Target, an antibiotic biosynthesis monooxygenase from a Steroidobacteraceae bacterium: MYRIVWEYDVRPEQITQFEQVYSSEGLWAQFFRNSADYIGTELFRATGETRRYITLDRWRSRAAYEAFRKTFAADYAHLDEWCERLVEHERTLGVTDDGKD

Starting binder, a nanobody: QVQLAETGGGLVQPGGARTLSCAASESLDDFISVGWYRQAPGKPRELVAEIILSWYLLYGDSLKGRFTISRDNAANTVNLQMNNLAPEDTALYYCNAFRVRDGIFTDYWGQGTQVTVSS

Predicted complex (target, then binder):
């Protein structure tokens, strides 16, 4: 299983839209479902913070995630560009890979 | 220049329905997203509904059950069906289209169409 953890500082006026887009049933989750190897996304709000969020994305393997990024590169880039209106900052906190399906 | 033309505004009784239409001068497929925003007097412009990458539907808070966004590819229009209208839905409704070209982010806006729900 391959896991990716992201952190976001969300623009205050965009919190409702951000939560819809980044939820387990939102835009990113539905986009990633174009791959049968996508498992899911969880959205968390950081304790004690009103605008800091974390997502955990789960894929069957690193290779599956990288293949998706290559196949859907243009759409991925367009969605990233659209989502810039929702956030002030984003960064990867890290990845974990247990090498299992 | 991209042009967006809204139609369908007017006076509506409470509980009524109305469809807004936005005709675009370029193919809707040229935009990352297309949709509707509204602005009531003295309030900031707010999202009503948006279609992203031709398939993901995003709605403003509490509007999903009453408002439906769709696109008509033959007419090259983005349509907003509004049901069970109330006085708080009174606003100027704007069509929006978003495009990124050569790294430049551009929002295009129509002139707006007024929807007035009598109190």
């Amino acid at each position: 299983m391959y896991r990716i953890v992201w952190e976001y500082d969300v623009r205050p006026e965009q919190i409702t839209q951000f939560e819809q887009v980044y939820s387990s049933e939102g835009l990113w989750a539905q986009f990633f479902r174009n791959s049968a190897d996508y498992i899911g996304t969880e959205l968390f709000r950081a304790t004690g913070e009103t605008r800091r969020y974390i997502t955990l994305d789960r894929w069957r393997s690193r290779a599956a995630y990288e293949a998706f990024r290559k196949t859907f590169a243009a759409d991925y880039a367009h969605l990233d560009e659209w989502c810039e209106r929702l956030v002030e900052h984003e960064r990867t906190l890290g990845v974990t890979d247990d090498g299992k399906d | 220049q991209v042009q967006l033309a809204e139609t369908g505004g007017g006076l509506v009784q409470p509980g009524g329905a109305r469809t807004l239409s936005c005709a675009a001068s370029e193919s809707l497929d040229d935009f990352i997203s297309v949709g509707w925003y509204r602005q009531a007097p003295g309030k900031p412009r707010e999202l009503v509904a948006e279609i992203i990458l031709s398939w993901y539907l995003l709605y403003g808070d509490s509007l999903k059950g009453r408002f439906t966004i769709s696109r008509d590819n033959a007419a090259n229009t983005v349509n907003l069906q509004m049901n069970n209208l109330a006085p708080e839905d009174t606003a100027l409704y704007y069509c929006n289209a978003f495009r990124v070209r050569d790294g430049i982010f551009t929002d295009y806006w129509g002139q707006g169409t007024q929807v007035t729900v009598s109190s």

The site is mostly helical, comprising target residues between T16 and F31 and between D75 and R85. Numbering runs sequentially along each chain, without an antibody scheme. All structures, and all gains or losses in binding, are computed rather than measured. The starting binder is our first running best.

## Mutant 1: S33M

Problem: Binder S33, in CDR1, hydrogen-bonds to target W82. Claim: S33M and the running best are predicted to bind about equally. True or false?

Solution: False; the mutant ranks far worse and has no reliable pose. Methionine lacks the hydroxyl and probably crowds W82.

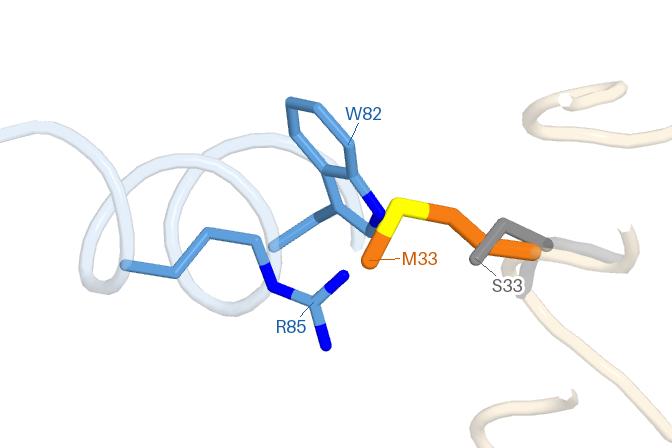
S33M overlaid on the earlier pose near target W82 and R85, with the old side chain gray, the new one orange and target residues blue. Throughout, dashed lines are the polar contacts of just the one model drawn; the discussion ignores those that don't recur across predictions.

## Mutant 2: L58P and Y59W

Problem: In CDR2, L58 touches target Q20, V21 and W82, while the Y59 backbone hydrogen-bonds to Q20. Do L58P and Y59W push predicted affinity up or down?

Solution: Far down, and no convincing complex emerges. Proline may distort this stretch of backbone, but either change could be responsible.

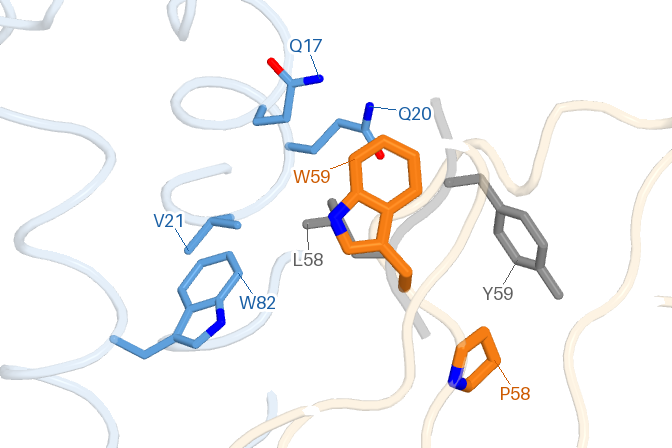
L58P and Y59W overlaid on the earlier pose near target Q17, Q20, V21 and W82.

## Mutant 3: I52L and Y56F

Problem: CDR2's I52 rests against target L27 and W82. Binder Y56 touches G26, L27 and Q30 and hydrogen-bonds to the Q20 and L27 backbone. Would I52L with Y56F count as affinity-maturing?

Solution: No, predicted affinity erodes, and the pose is uncertain. Losing the tyrosine hydroxyl or reshaping position 52 could each explain it.

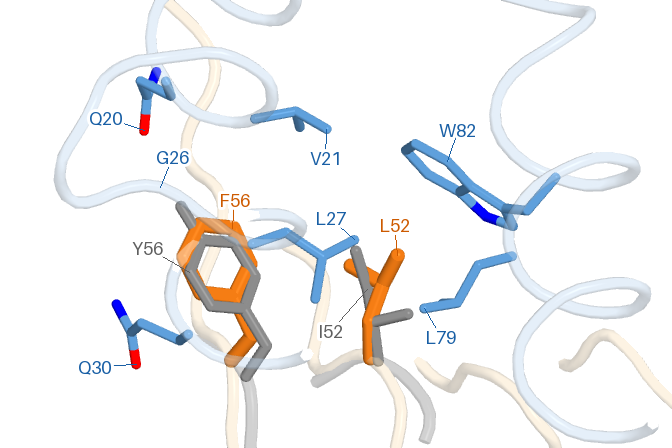
I52L and Y56F near target Q20, L27, Q30 and W82.

## Mutant 4: I32L

Problem: CDR1's I32 leans on target H78 and W82. Claim: I32L leaves predicted binding about the same. True or false?

Solution: False; it ranks worse, without a dependable pose. Both side chains are hydrophobic and equally large, so the position of the branch probably matters.

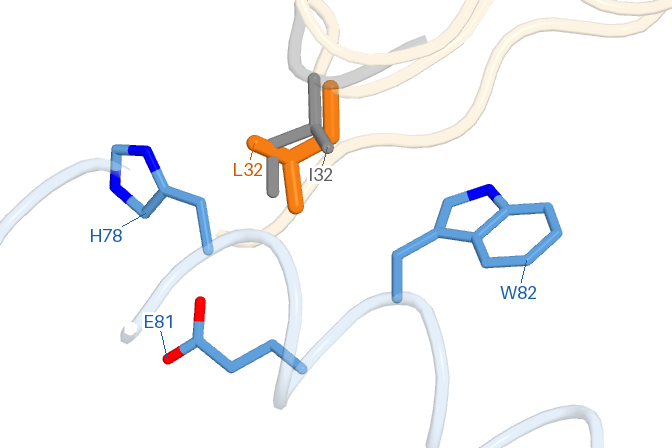
I32L near target H78, E81 and W82.

## Mutant 5: S33N

Problem: Binder S33 bonds to target W82, and asparagine can also form hydrogen bonds. Which way does S33N move predicted affinity?

Solution: Sharply down, with no trustworthy placement. Polarity alone seems insufficient, perhaps because the amide needs more room than a hydroxyl.

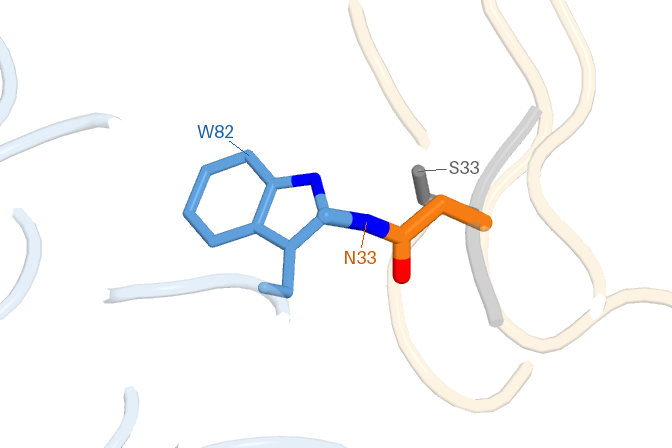
S33N beside target W82.

## Mutant 6: I32P and S33G

Problem: Binder I32 touches target H78 and W82, and S33 bonds to W82. Would I32P with S33G be expected to mature affinity?

Solution: No, the prediction is far worse and settles on no clear pose. The pair alters CDR1's backbone flexibility and removes a hydroxyl, and this mutant alone cannot separate those effects.

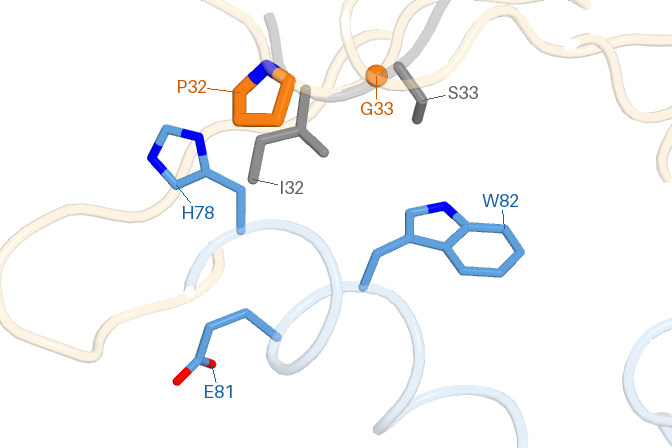
I32P and S33G near target H78, E81 and W82.

## Mutant 7: S33G

Problem: Now S33G alone removes the side chain that bonds to target W82. Claim: modelled binding matches the running best. True or false?

Solution: False; it is worse, and the pose is doubtful. Glycine cannot crowd anything, so the hydroxyl itself probably helps. The loss is milder than in mutant 6, suggesting that I32P adds harm.

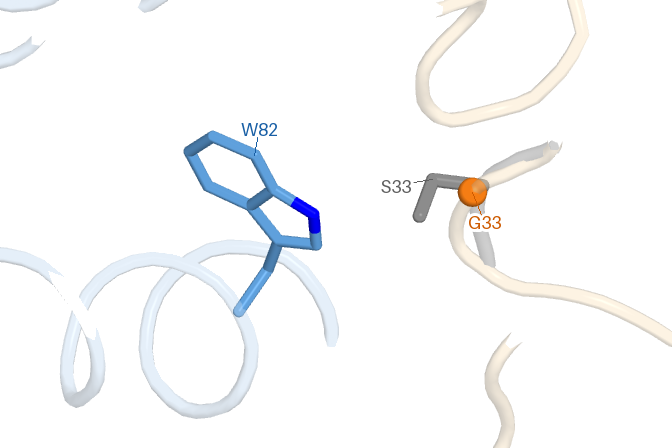
S33G overlaid on the earlier pose beside target W82.

## Mutant 8: Y56V

Problem: Binder Y56 lies against target G26, L27 and Q30 and bonds to the Q20 and L27 backbone. Does Y56V raise or lower predicted affinity?

Solution: It lowers it greatly, leaving no credible pose. Valine is probably too short to cover this patch, and its side chain cannot hydrogen-bond.

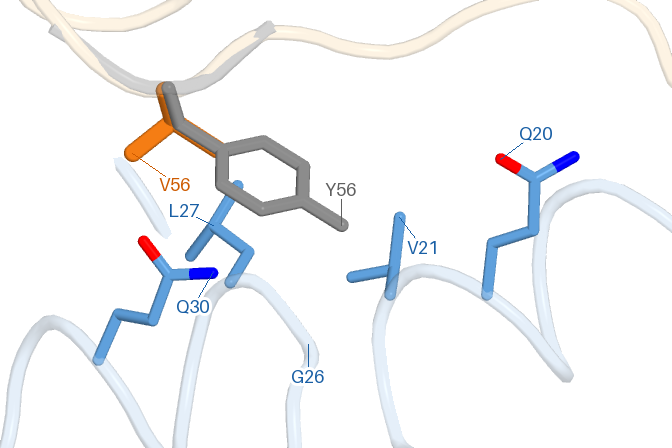
Y56V overlaid on the earlier pose near target Q20, G26, L27 and Q30.

## Mutant 9: S33V

Problem: S33V puts a small hydrophobic group where serine bonds to target W82. Is this an affinity-maturing change?

Solution: No, computed affinity falls steeply and the docking is unresolved. Every larger replacement here fares worse than glycine, which suggests a cramped spot.

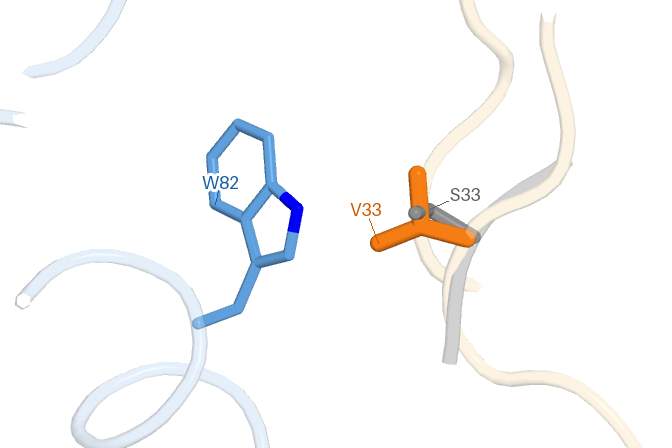
S33V beside target W82.

## Mutant 10: V100N

Problem: In CDR3, V100 touches target E81. Claim: V100N and the running best are predicted to bind about equally. True or false?

Solution: False; the mutant ranks far better and becomes the running best. N100 touches and hydrogen-bonds to target H78, so an amide may suit this polar surface better than valine. Binder F98 gains contact with E81 and F105 trades E84 for H78, while binder E50 loses its salt bridge to R85.

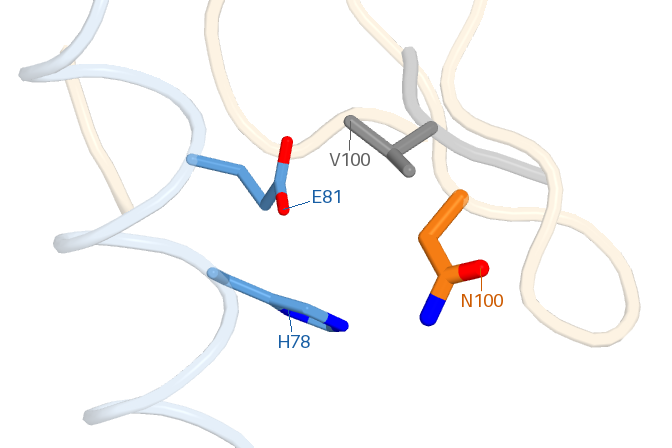
V100N near target H78 and E81.

## Mutant 11: L53A and D107S

Problem: CDR2's L53 touches target D75 and L79, and CDR3's D107 forms a salt bridge with R85. Do L53A and D107S send predicted affinity up or down?

Solution: Far down, with no secure pose. Hydrophobic bulk and a charge pair disappear together, so we cannot assign the loss to either.

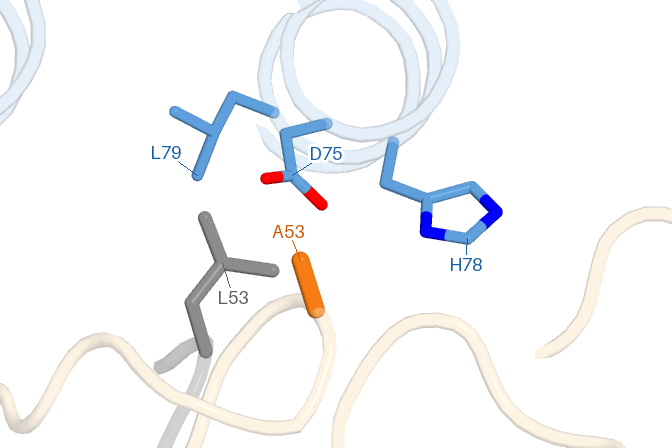
L53A near target D75, H78 and L79.

## Mutant 12: L53M and F105R

Problem: Binder L53 touches target D75 and L79, and F105 now touches H78 and E81. Would L53M with F105R be considered affinity-maturing?

Solution: Yes, predicted affinity improves, and both changes join the running best. M53 keeps leucine's contacts and adds H78. R105 touches E81 and forms a salt bridge with E84. Binder N100 moves its contact and hydrogen bond from H78 to E81, which F98 leaves. Methionine's reach and arginine's charge could both help, but neither is tested alone.

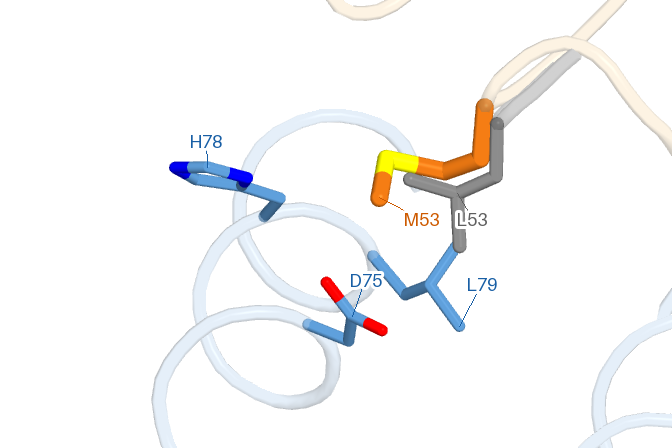
L53M near target D75, H78 and L79.

## Mutant 13: W55N

Problem: CDR2's W55 covers target L27, Q30 and F31. Claim: W55N preserves predicted binding. True or false?

Solution: False; it ranks far worse. N55 makes no lasting contact with the target. Binder Y56 shifts toward F31 and N34, giving up G26 and its Q20 bond, and R105 leaves E81. A small amide apparently cannot replace a broad ring on this largely hydrophobic patch.

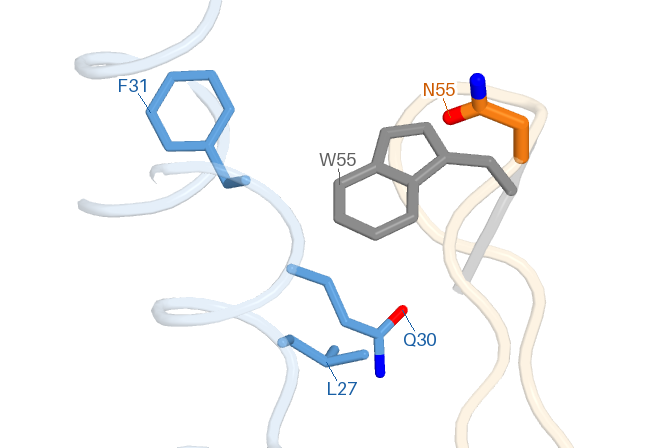
W55N near target L27, Q30 and F31.

## Mutant 14: Y56N

Problem: In the running best, Y56 bonds to the target's Q20 backbone and touches G26, L27 and Q30. Which way does Y56N push computed affinity?

Solution: Steeply down, and the binder cannot be placed with confidence. Asparagine can hydrogen-bond but probably lacks tyrosine's reach and packing surface.

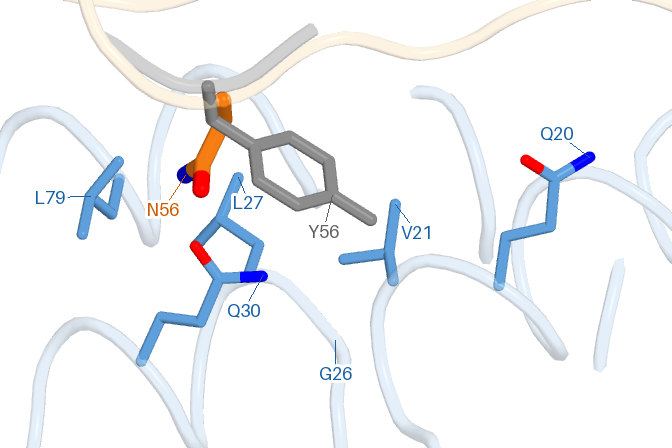
Y56N overlaid on the earlier pose near target Q20, G26, L27 and Q30.

## Mutant 15: I52T

Problem: Binder I52 sits against target L27 and W82. Would I52T be expected to mature affinity?

Solution: No, it ranks far worse and yields no firm pose. Threonine keeps the branching but is smaller and polar, likely a poor match for two hydrophobic partners.

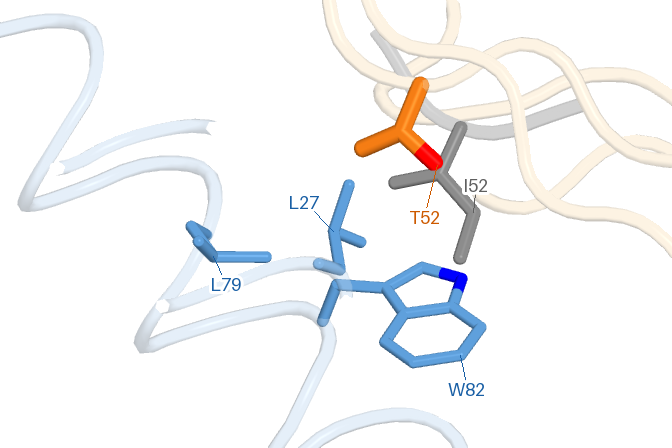
I52T near target L27, L79 and W82.

## Mutant 16: Y56L

Problem: Binder Y56 still touches target G26, L27 and Q30 and bonds to the Q20 backbone. Claim: Y56L is predicted to bind about as well. True or false?

Solution: False; it ranks worse. L56 touches L27, Q30 and L79 but loses G26 and the hydrogen bond. Binder I52 and W55 lose L27, while M53 gains F31. The drop is smaller than with valine or asparagine, so hydrophobic bulk may partly stand in for the ring.

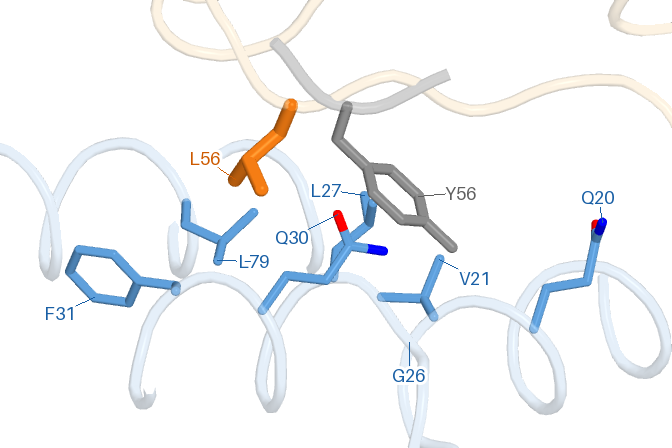
Y56L near target Q20, G26, L27, Q30 and L79.

## Mutant 17: E50T

Problem: CDR2's E50 touches target W82 but no longer pairs with R85. Does E50T move predicted affinity up or down?

Solution: Up, and it becomes the running best. T50 only grazes W82, so new contacts do not explain the gain. Removing an unpaired charge beside an aromatic ring may be what helps.

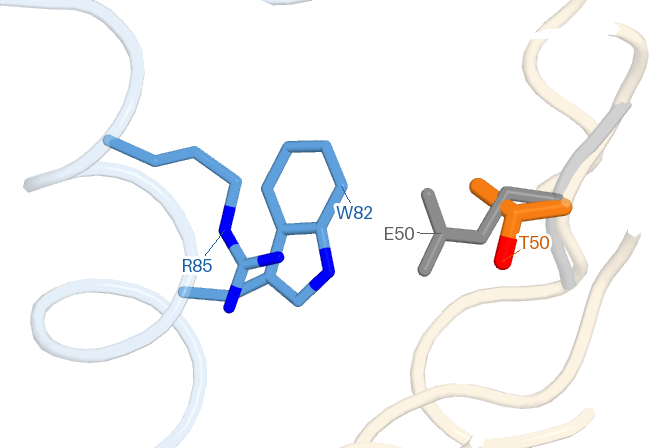
E50T near target W82 and R85.

## What the target wants

The overall best carries E50T, L53M, V100N and F105R. It ranks far above the start, with a confidently predicted interface.

Final binder: QVQLAETGGGLVQPGGARTLSCAASESLDDFISVGWYRQAPGKPRELVATIIMSWYLLYGDSLKGRFTISRDNAANTVNLQMNNLAPEDTALYYCNAFRNRDGIRTDYWGQGTQVTVSS

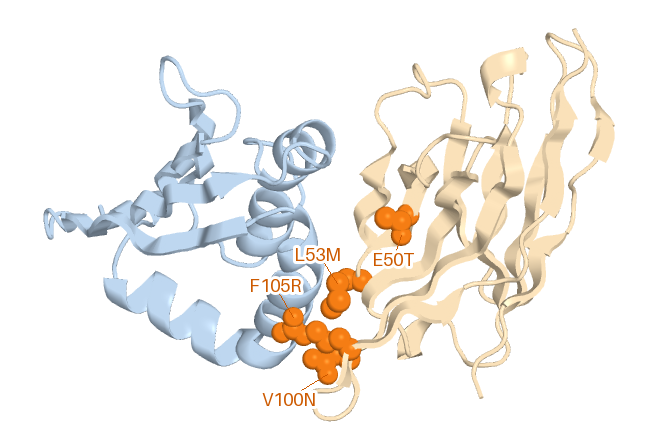
The final complex, with the target pale blue, the binder pale orange and side chains that differ from the start as orange spheres.

The predictions favor hydrophobic side chains around target W82 and L27. Binder I32, I52, L58 and F98 surround W82, and the small hydroxyl of S33 bonds to it. W55 and Y56 supply large aromatic rings over L27 and Q30, with Y56 also bonding to the Q20 backbone.

Along target E81, E84 and R85, the predictions favor polar and complementary charged partners: N100 for E81, R105 for E84 and D107 for R85. The evidence for R105 and D107, as for L58 and for M53 against H78 and L79, comes only from paired changes. Position 50 does better with neutral threonine once its salt bridge is gone.

The predictions argue against enlarging or removing the side chain at 33, shrinking the rings at 55 and 56, making 52 small and polar, or reshaping 32, even to leucine.